# Nanobody variants against a rhodanese-like domain-containing protein

The target is a rhodanese-like domain-containing protein from Alphaproteobacteria.

Target sequence: MKTSSDYLKEASAVVEKIDVQQGIERHKSGDAIFVDVRDSADIASTGTIAGALKIPRGFIEFAADDTTPFHNKALSKDQEIILVCGAGGMAALTGKTMMEMGYTNIKNVGGIGDWIKAEGPLEE

Starting nanobody, numbered sequentially along the chain: QVQLVETGGGLVQPGGSLRLSCTASGFTFSKKQMTWYRQAPGKQRELVAVIYGKNGYTNYTDSVRGRFTISRDNTKNMVYLQMNSLKPEDTAVYYCNVGSNESWGQGTQVTVSS

Co-folded model of the target and the binder:
Amino acid sequence: MKTSSDYLKEASAVVEKIDVQQGIERHKSGDAIFVDVRDSADIASTGTIAGALKIPRGFIEFAADDTTPFHNKALSKDQEIILVCGAGGMAALTGKTMMEMGYTNIKNVGGIGDWIKAEGPLEE
Amino acid sequence: QVQLVETGGGLVQPGGSLRLSCTASGFTFSKKQMTWYRQAPGKQRELVAVIYGKNGYTNYTDSVRGRFTISRDNTKNMVYLQMNSLKPEDTAVYYCNVGSNESWGQGTQVTVSS
Repeated sequence: MKTSSDYLKEASAVVEKIDVQQGIERHKSGDAIFVDVRDSADIASTGTIAGALKIPRGFIEFAADDTTPFHNKALSKDQEIILVCGAGGMAALTGKTMMEMGYTNIKNVGGIGDWIKAEGPLEE
Repeated sequence: QVQLVETGGGLVQPGGSLRLSCTASGFTFSKKQMTWYRQAPGKQRELVAVIYGKNGYTNYTDSVRGRFTISRDNTKNMVYLQMNSLKPEDTAVYYCNVGSNESWGQGTQVTVSS
């Protein structure tokens, strides 16, 4: 029987984690799409990474699926996609799901709090 | 080295329209995410609009959604911002950028005033 800790361990084993400074460098390049997978209330309370797509974790399987009308067209299988959440766990779980769906360039930058502390580009 | 040149600003009455242009060089334009930011006096720069390189998908800050349209011309390495239904609160210096590159252009002043 799997616990949340088991799922997080499995996801962290396969989803590349990058630190905030690496994330900021990827943001500067214009090559990566950032996705915030938190609920809208949490995003409203802190803001998010400038230009990030706001797709809650609970919808990611539909937003990432290019065979459905729910697909977000900014998400393509070879695009560099960098995930953020509150503490890093939801980003890891989302990343594993997207890799299983065929995404080949997924990274986890962890929690929005560290991004804010590092004064990374933000939007309201 | 990234170079960005913004043009098209000016003085316009509330409800009016302006079209901003950005000429970009020093990088492979067609694959890059391009952005418009603005900075009002005494405020930090804020994101206005983004156009993603691969699929041309666009996103906007809530205060301009439905009024502003970002677009690009990959053959001319240009980004545009069509601004309609302008309000006094849109008064700012407008900047384009690739991603959040630290080398900003001079920007173009937009003033919405009766």

All structures and binding effects described here come from computation, and none has been measured.

## Valine 98 to isoleucine

Changing valine 98 to isoleucine in the nanobody's CDR3 gives a variant predicted to bind more weakly than the starting design. Both side chains only graze the target's Lys28, Ser29 and Gly30, so the added methyl group gains nothing. Nearby, the binder's Ser100 loses its backbone-to-backbone hydrogen bond with target His27 and its bond to the Lys28 backbone. The extra bulk may nudge the loop out of position, and the starting design remains the current lead.

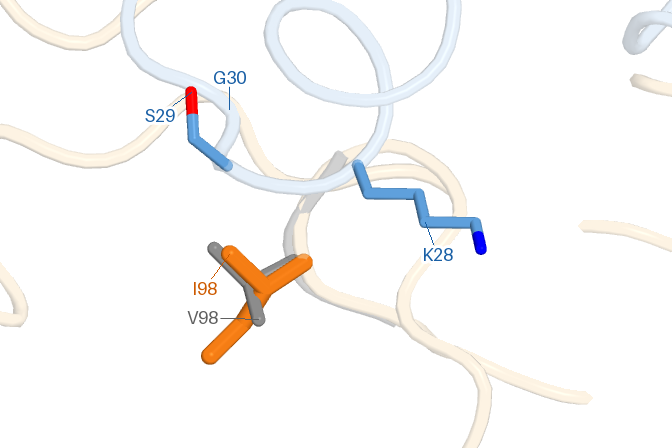
Valine 98 to isoleucine beside target Lys28, Ser29 and Gly30, with the old side chain gray, the new one orange and target residues blue. Only one of the repeated predictions is pictured each time, with dashes for its possible hydrogen bonds; the text follows the consensus of the predictions, so the two can differ.

## Glycine 99 to threonine

With glycine 99 changed to threonine, the predicted effect is strongly negative. Gly99, in CDR3, lies lightly against target His27, Lys28 and Gly30, whereas the variant cannot be placed on the target with confidence. Glycine fits tight spaces and allows unusual backbone angles, and a branched side chain probably sacrifices one or both advantages.

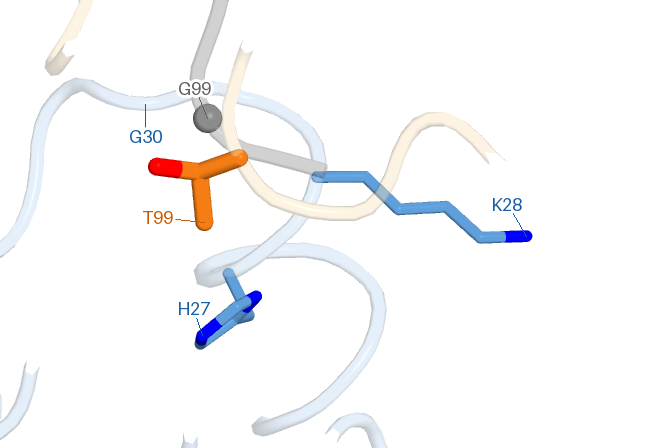
Glycine 99 to threonine, with target His27, Lys28 and Gly30.

## Asparagine 101 to threonine

The substitution of asparagine 101 to threonine, also in CDR3, underperforms in silico. Either residue just brushes target Lys28, and the binder's framework residue Leu47 even gains packing against target Ala50. These contacts do not account for the decline, and Asn101 stays.

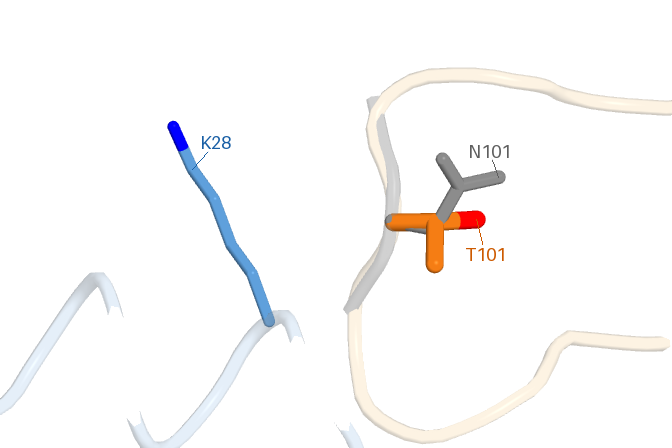
Asparagine 101 to threonine, with target Lys28.

## Valine 98 to lysine

Changing valine 98 to lysine puts the variant far behind in the prediction. Valine's light contact with target Lys28, Ser29 and Gly30 gives way to a complex with no reliable arrangement. As with isoleucine, a larger side chain may crowd the base of CDR3, and a positive charge near target Lys28 could add repulsion.

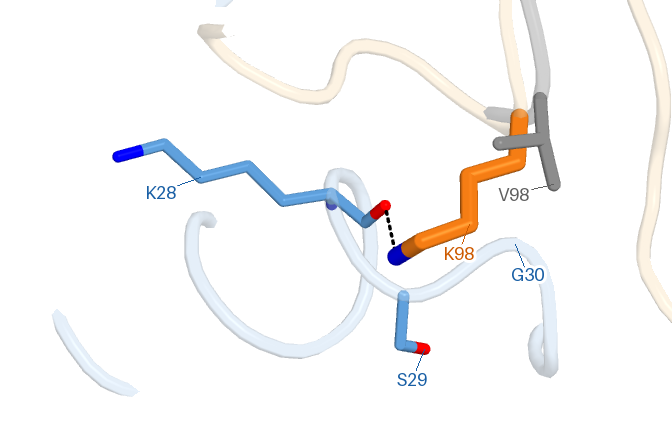
Valine 98 to lysine, with target Lys28, Ser29 and Gly30.

## Glutamate 102 to aspartate

The variant with glutamate 102 changed to aspartate is predicted to bind more tightly. Both acids pack against target Lys28 from CDR3 and form a salt bridge with it. Elsewhere, the binder's Gln33 gains a hydrogen bond to the target's Ala32 backbone, while Ser100 gives up its backbone pairing with His27. The shorter acid may keep the charge pair while letting the nanobody settle a little differently. This variant becomes the current lead.

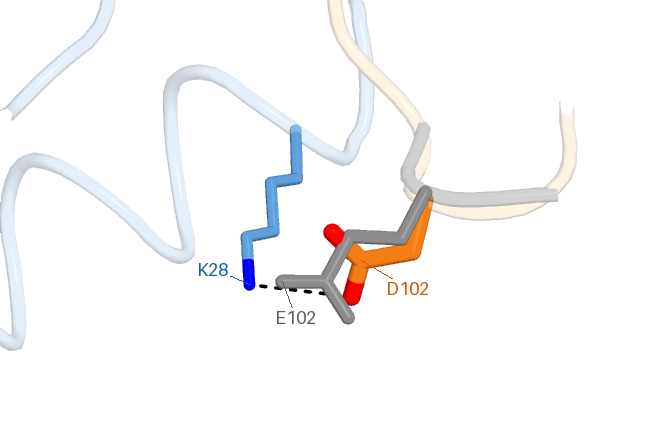
Glutamate 102 to aspartate, with target Lys28.

## Asparagine 55 to methionine

In CDR2, asparagine 55 to methionine falls well behind the current lead in the prediction. Asn55 packs against target Lys73 and hydrogen-bonds to its backbone, while methionine hardly reaches that residue. An exposed backbone group suits a polar partner, and methionine's greasy chain is a poor stand-in for the amide, which likely explains the drop.

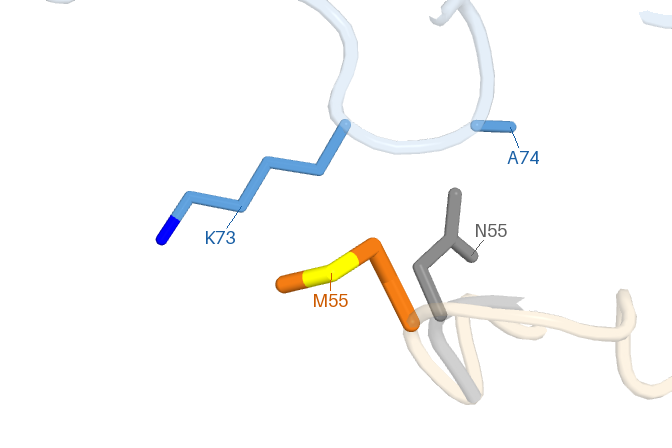
Asparagine 55 to methionine, with target Lys73 and Ala74.

## Lysine 32 to glutamate

The predicted effect of lysine 32 to glutamate, in CDR1, is sharply negative. Lys32 hydrogen-bonds to the target's Ser29 backbone, packs against Asp31 and forms a salt bridge with it. With glutamate, no dependable binding mode emerges. Reversing the charge would set one acid against another and remove the side-chain hydrogen-bond donor.

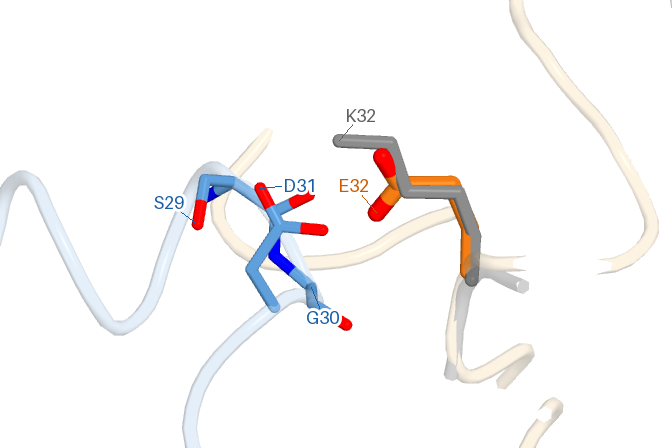
Lysine 32 to glutamate, laid onto the earlier design's pose, with target Ser29, Gly30 and Asp31.

## Serine 100 to histidine

Changing serine 100 to histidine in CDR3 outperforms the current lead in silico. In that lead, Ser100 offers only a hydrogen bond to target His27. Histidine keeps this bond, packs against His27 and Ala50, and pairs its backbone with that of Lys28. The imidazole ring seems to fill space that serine leaves open while still providing a polar partner. His100 is carried forward with Asp102.

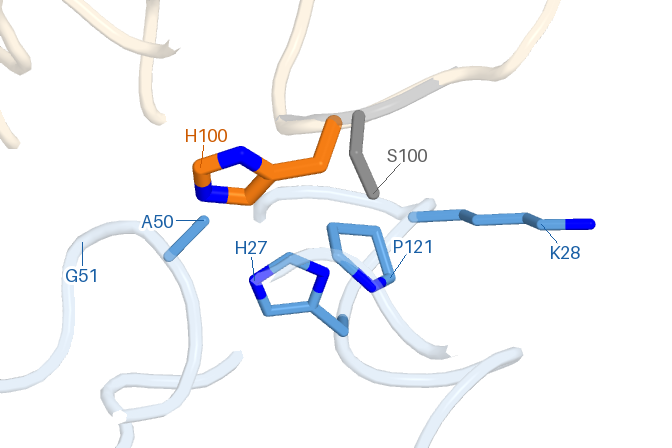
Serine 100 to histidine, with target His27, Lys28, Ala50, Gly51 and Pro121.

## Lysine 32 to proline

With lysine 32 changed to proline, the nanobody is predicted to bind more weakly. Proline only skims target Ser29, Gly30 and Asp31, so lysine's hydrogen bond, packing and salt bridge all disappear. Its short, uncharged ring presumably cannot serve this polar patch, and Lys32 stays.

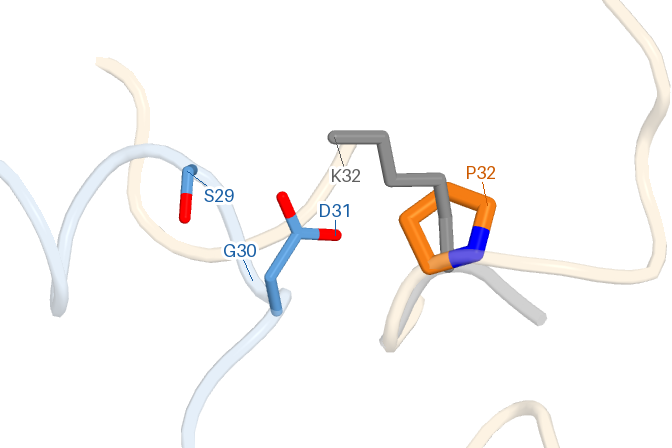
Lysine 32 to proline, with target Ser29, Gly30 and Asp31.

## Lysine 32 to arginine

Lysine 32 to arginine underperforms by a wide margin in silico. Arginine retains the hydrogen bond to the target's Ser29 backbone and the salt bridge with Asp31, losing only the packing against Asp31. Its broad, flat tip may fit less well, but the contacts do not explain so large a drop, given that proline loses more of them at less cost. Positive charge alone appears insufficient here.

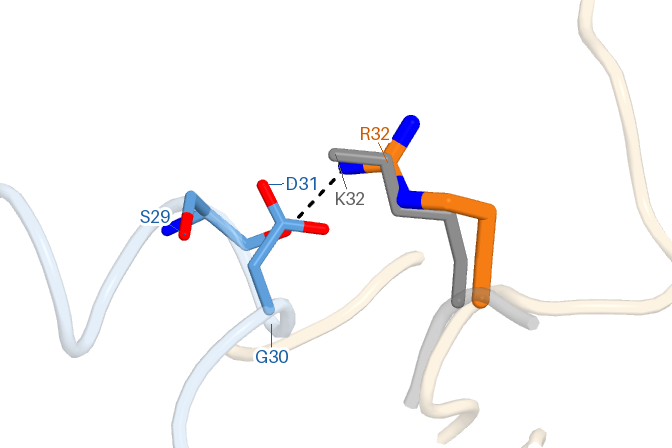
Lysine 32 to arginine, with target Ser29, Gly30 and Asp31.

## Tyrosine 52 to leucine

Changing tyrosine 52 to leucine in CDR2 is predicted to weaken binding greatly. Tyr52 rests against target Ile33 and hydrogen-bonds to the Gly51 backbone, whereas the leucine variant's placement is uncertain. Leucine is hydrophobic but lacks the ring and the hydroxyl, and this variant cannot show which matters more.

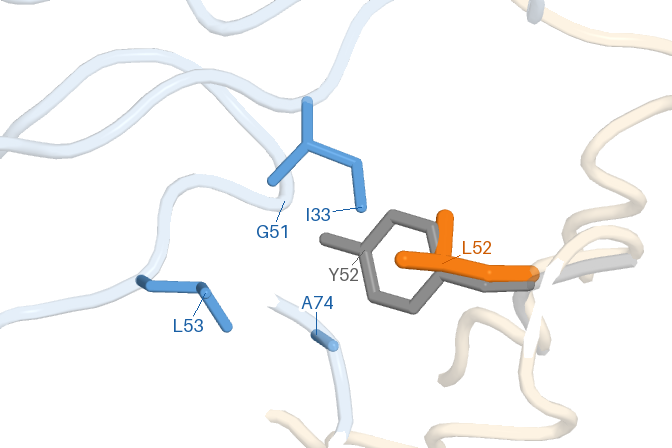
Tyrosine 52 to leucine, laid onto the earlier design's pose, with target Ile33, Gly51, Leu53 and Ala74.

## Lysine 54 to glutamine

For lysine 54 to glutamine, in CDR2, the prediction is essentially unchanged. Lys54 forms a salt bridge with target Asp78, and glutamine makes no lasting contact with the target. That bridge therefore seems to contribute little, perhaps because water competes for both charges. The current lead keeps Lys54.

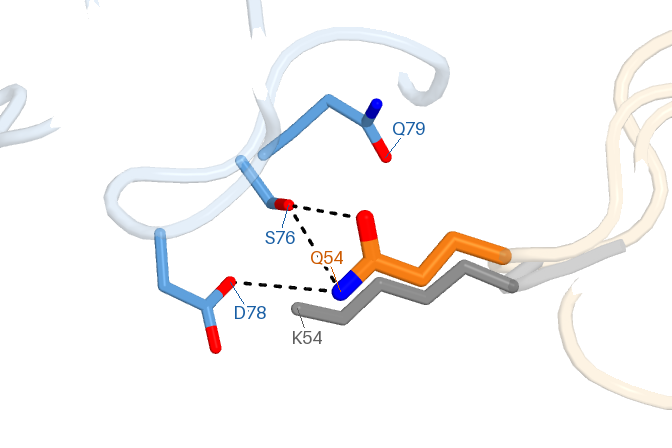
Lysine 54 to glutamine, with target Ser76, Asp78 and Gln79.

## Glycine 99 to leucine

The variant carrying glycine 99 to leucine comes out far behind in the prediction. Gly99 sits just within reach of target Lys28 and Gly30, and with leucine there is no trustworthy model of the complex. Together with the threonine result, this suggests that sparse contacts need not mean spare room.

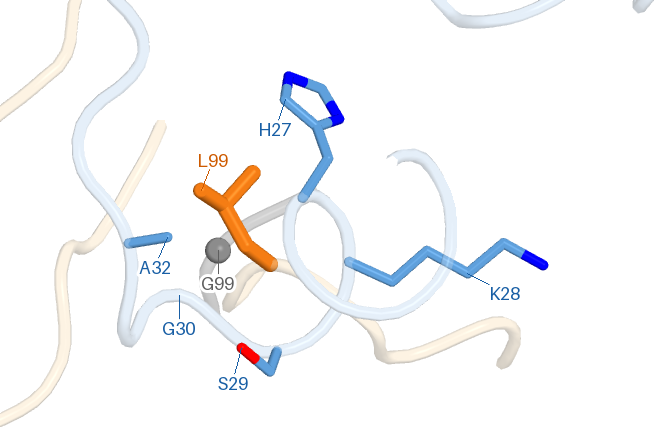
Glycine 99 to leucine, laid onto the earlier design's pose, with target His27, Lys28, Ser29, Gly30 and Ala32.

## Asparagine 55 to phenylalanine

With asparagine 55 changed to phenylalanine, much weaker binding is predicted. Asparagine's hydrogen bond to the target's Lys73 backbone is replaced by a glancing contact with that residue. As with methionine, a larger nonpolar side chain apparently finds no packing to repay the lost bond.

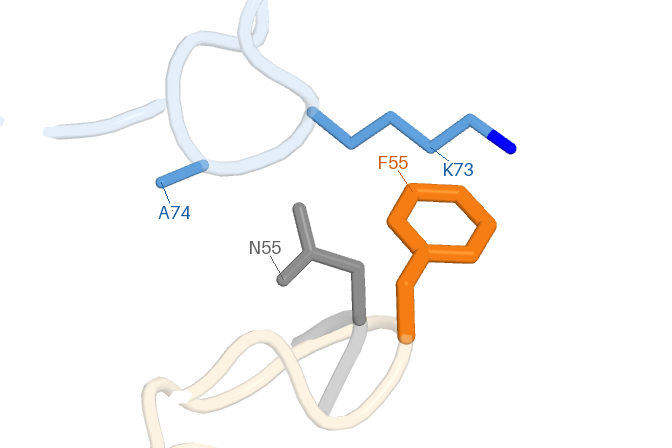
Asparagine 55 to phenylalanine, with target Lys73 and Ala74.

## Valine 50 to serine

The predicted effect of valine 50 to serine, in CDR2, is negative. Both residues make only marginal contact with target Gly51. Farther away, the binder's Gln33 loses its hydrogen bond to the target's Ala32 backbone, and Asp102 no longer packs against Lys28. Valine may support the shape of the binding face in a way that the smaller, polar serine does not, and it is retained.

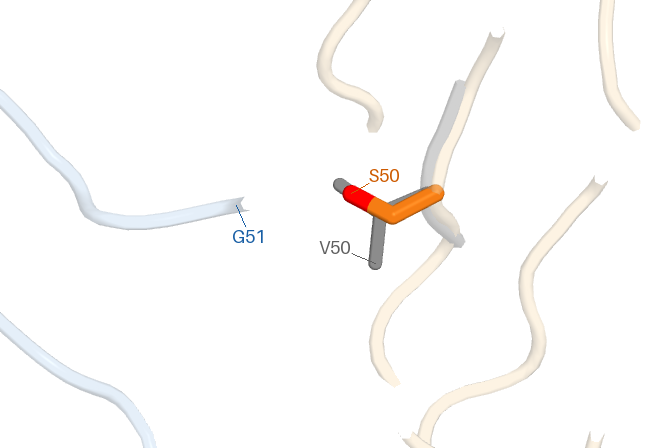
Valine 50 to serine, with target Gly51.

## Tyrosine 57 to threonine

Changing tyrosine 57 to threonine in CDR2 comes out ahead in the prediction. Tyr57 packs against target Leu53 and Ala74, and threonine keeps only the Ala74 contact. Over in CDR3, however, His100 gains a hydrogen bond to the target's Ala50 backbone. Removing the bulky ring may let the whole nanobody seat more closely. This variant becomes the current lead, keeping Asp102 and His100.

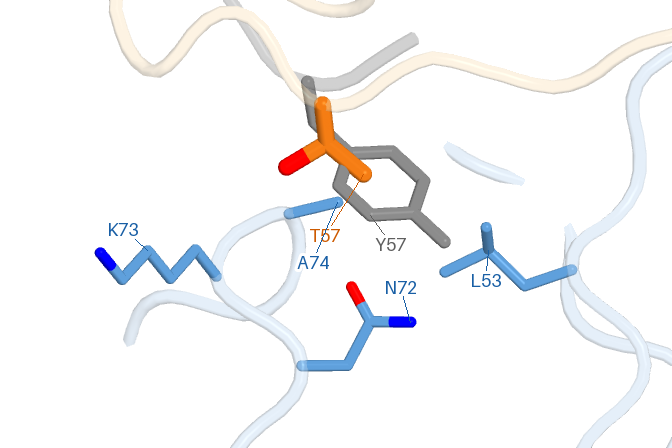
Tyrosine 57 to threonine, with target Leu53, Asn72, Lys73 and Ala74.

## Tyrosine 52 to leucine alongside Thr57

Made in the new lead, tyrosine 52 to leucine is predicted to bind far more weakly. Here Tyr52 packs against target Ile33, Leu53 and Ala74 and hydrogen-bonds to the Gly51 backbone. Leucine again leaves the complex without a well-defined arrangement. The same result in both backgrounds points to Tyr52 as an anchor.

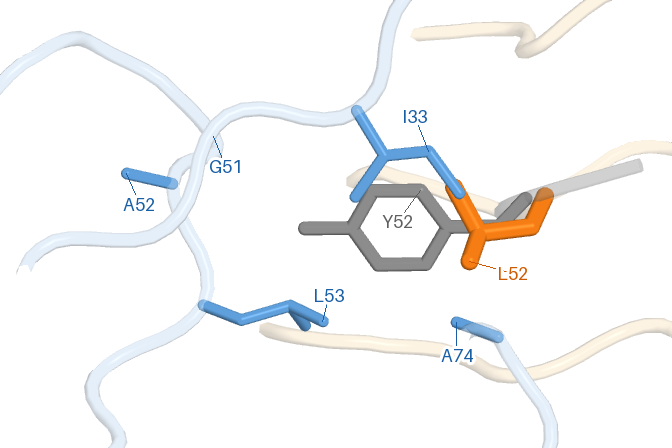
Tyrosine 52 to leucine, laid onto the earlier design's pose, with target Ile33, Gly51, Ala52, Leu53 and Ala74.

## The best design and what the target favors

The best design combines glutamate 102 to aspartate, serine 100 to histidine and tyrosine 57 to threonine. It is predicted to bind much more tightly than the starting nanobody, with a confidently modelled interface.

Final sequence: QVQLVETGGGLVQPGGSLRLSCTASGFTFSKKQMTWYRQAPGKQRELVAVIYGKNGTTNYTDSVRGRFTISRDNTKNMVYLQMNSLKPEDTAVYYCNVGHNDSWGQGTQVTVSS

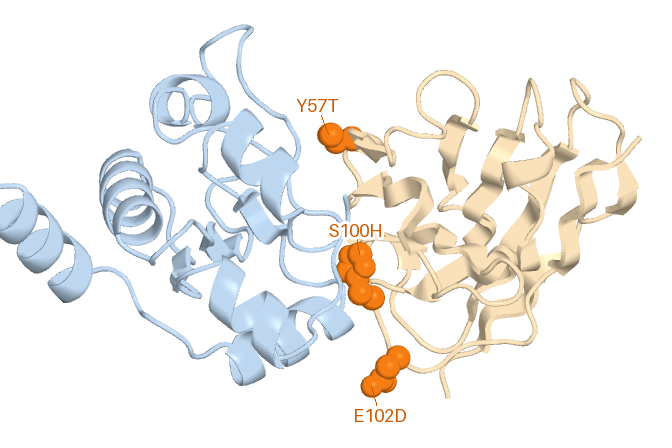
The final complex, with the target pale blue, the binder pale orange and the side chains that differ from the start as orange spheres.

Along the target stretch from His27 to Ala32, the predictions favor closely fitted polar partners. The binder needs lysine at 32 for Ser29 and Asp31, a short acid at 102 for Lys28, and histidine at 100 to pack against His27 and Ala50. The binder's Gln33 and Asn101 add hydrogen bonds to the target backbone in this stretch.

On the neighboring patch, they favor tyrosine at 52 against target Ile33, Leu53 and Ala74, a hydrogen-bonding asparagine at 55 for the Lys73 backbone, and a compact threonine at 57. The binder's Leu47 also packs against target Ala50, and Asn59 bonds to the Ala52 backbone, though neither was varied. The charge at binder position 54 appears dispensable.

The predictions argue against added bulk at binder positions 98 and 99, large nonpolar residues at 55, leucine at 52, serine at 50 and threonine at 101. They also disfavor every replacement tried for Lys32, even arginine.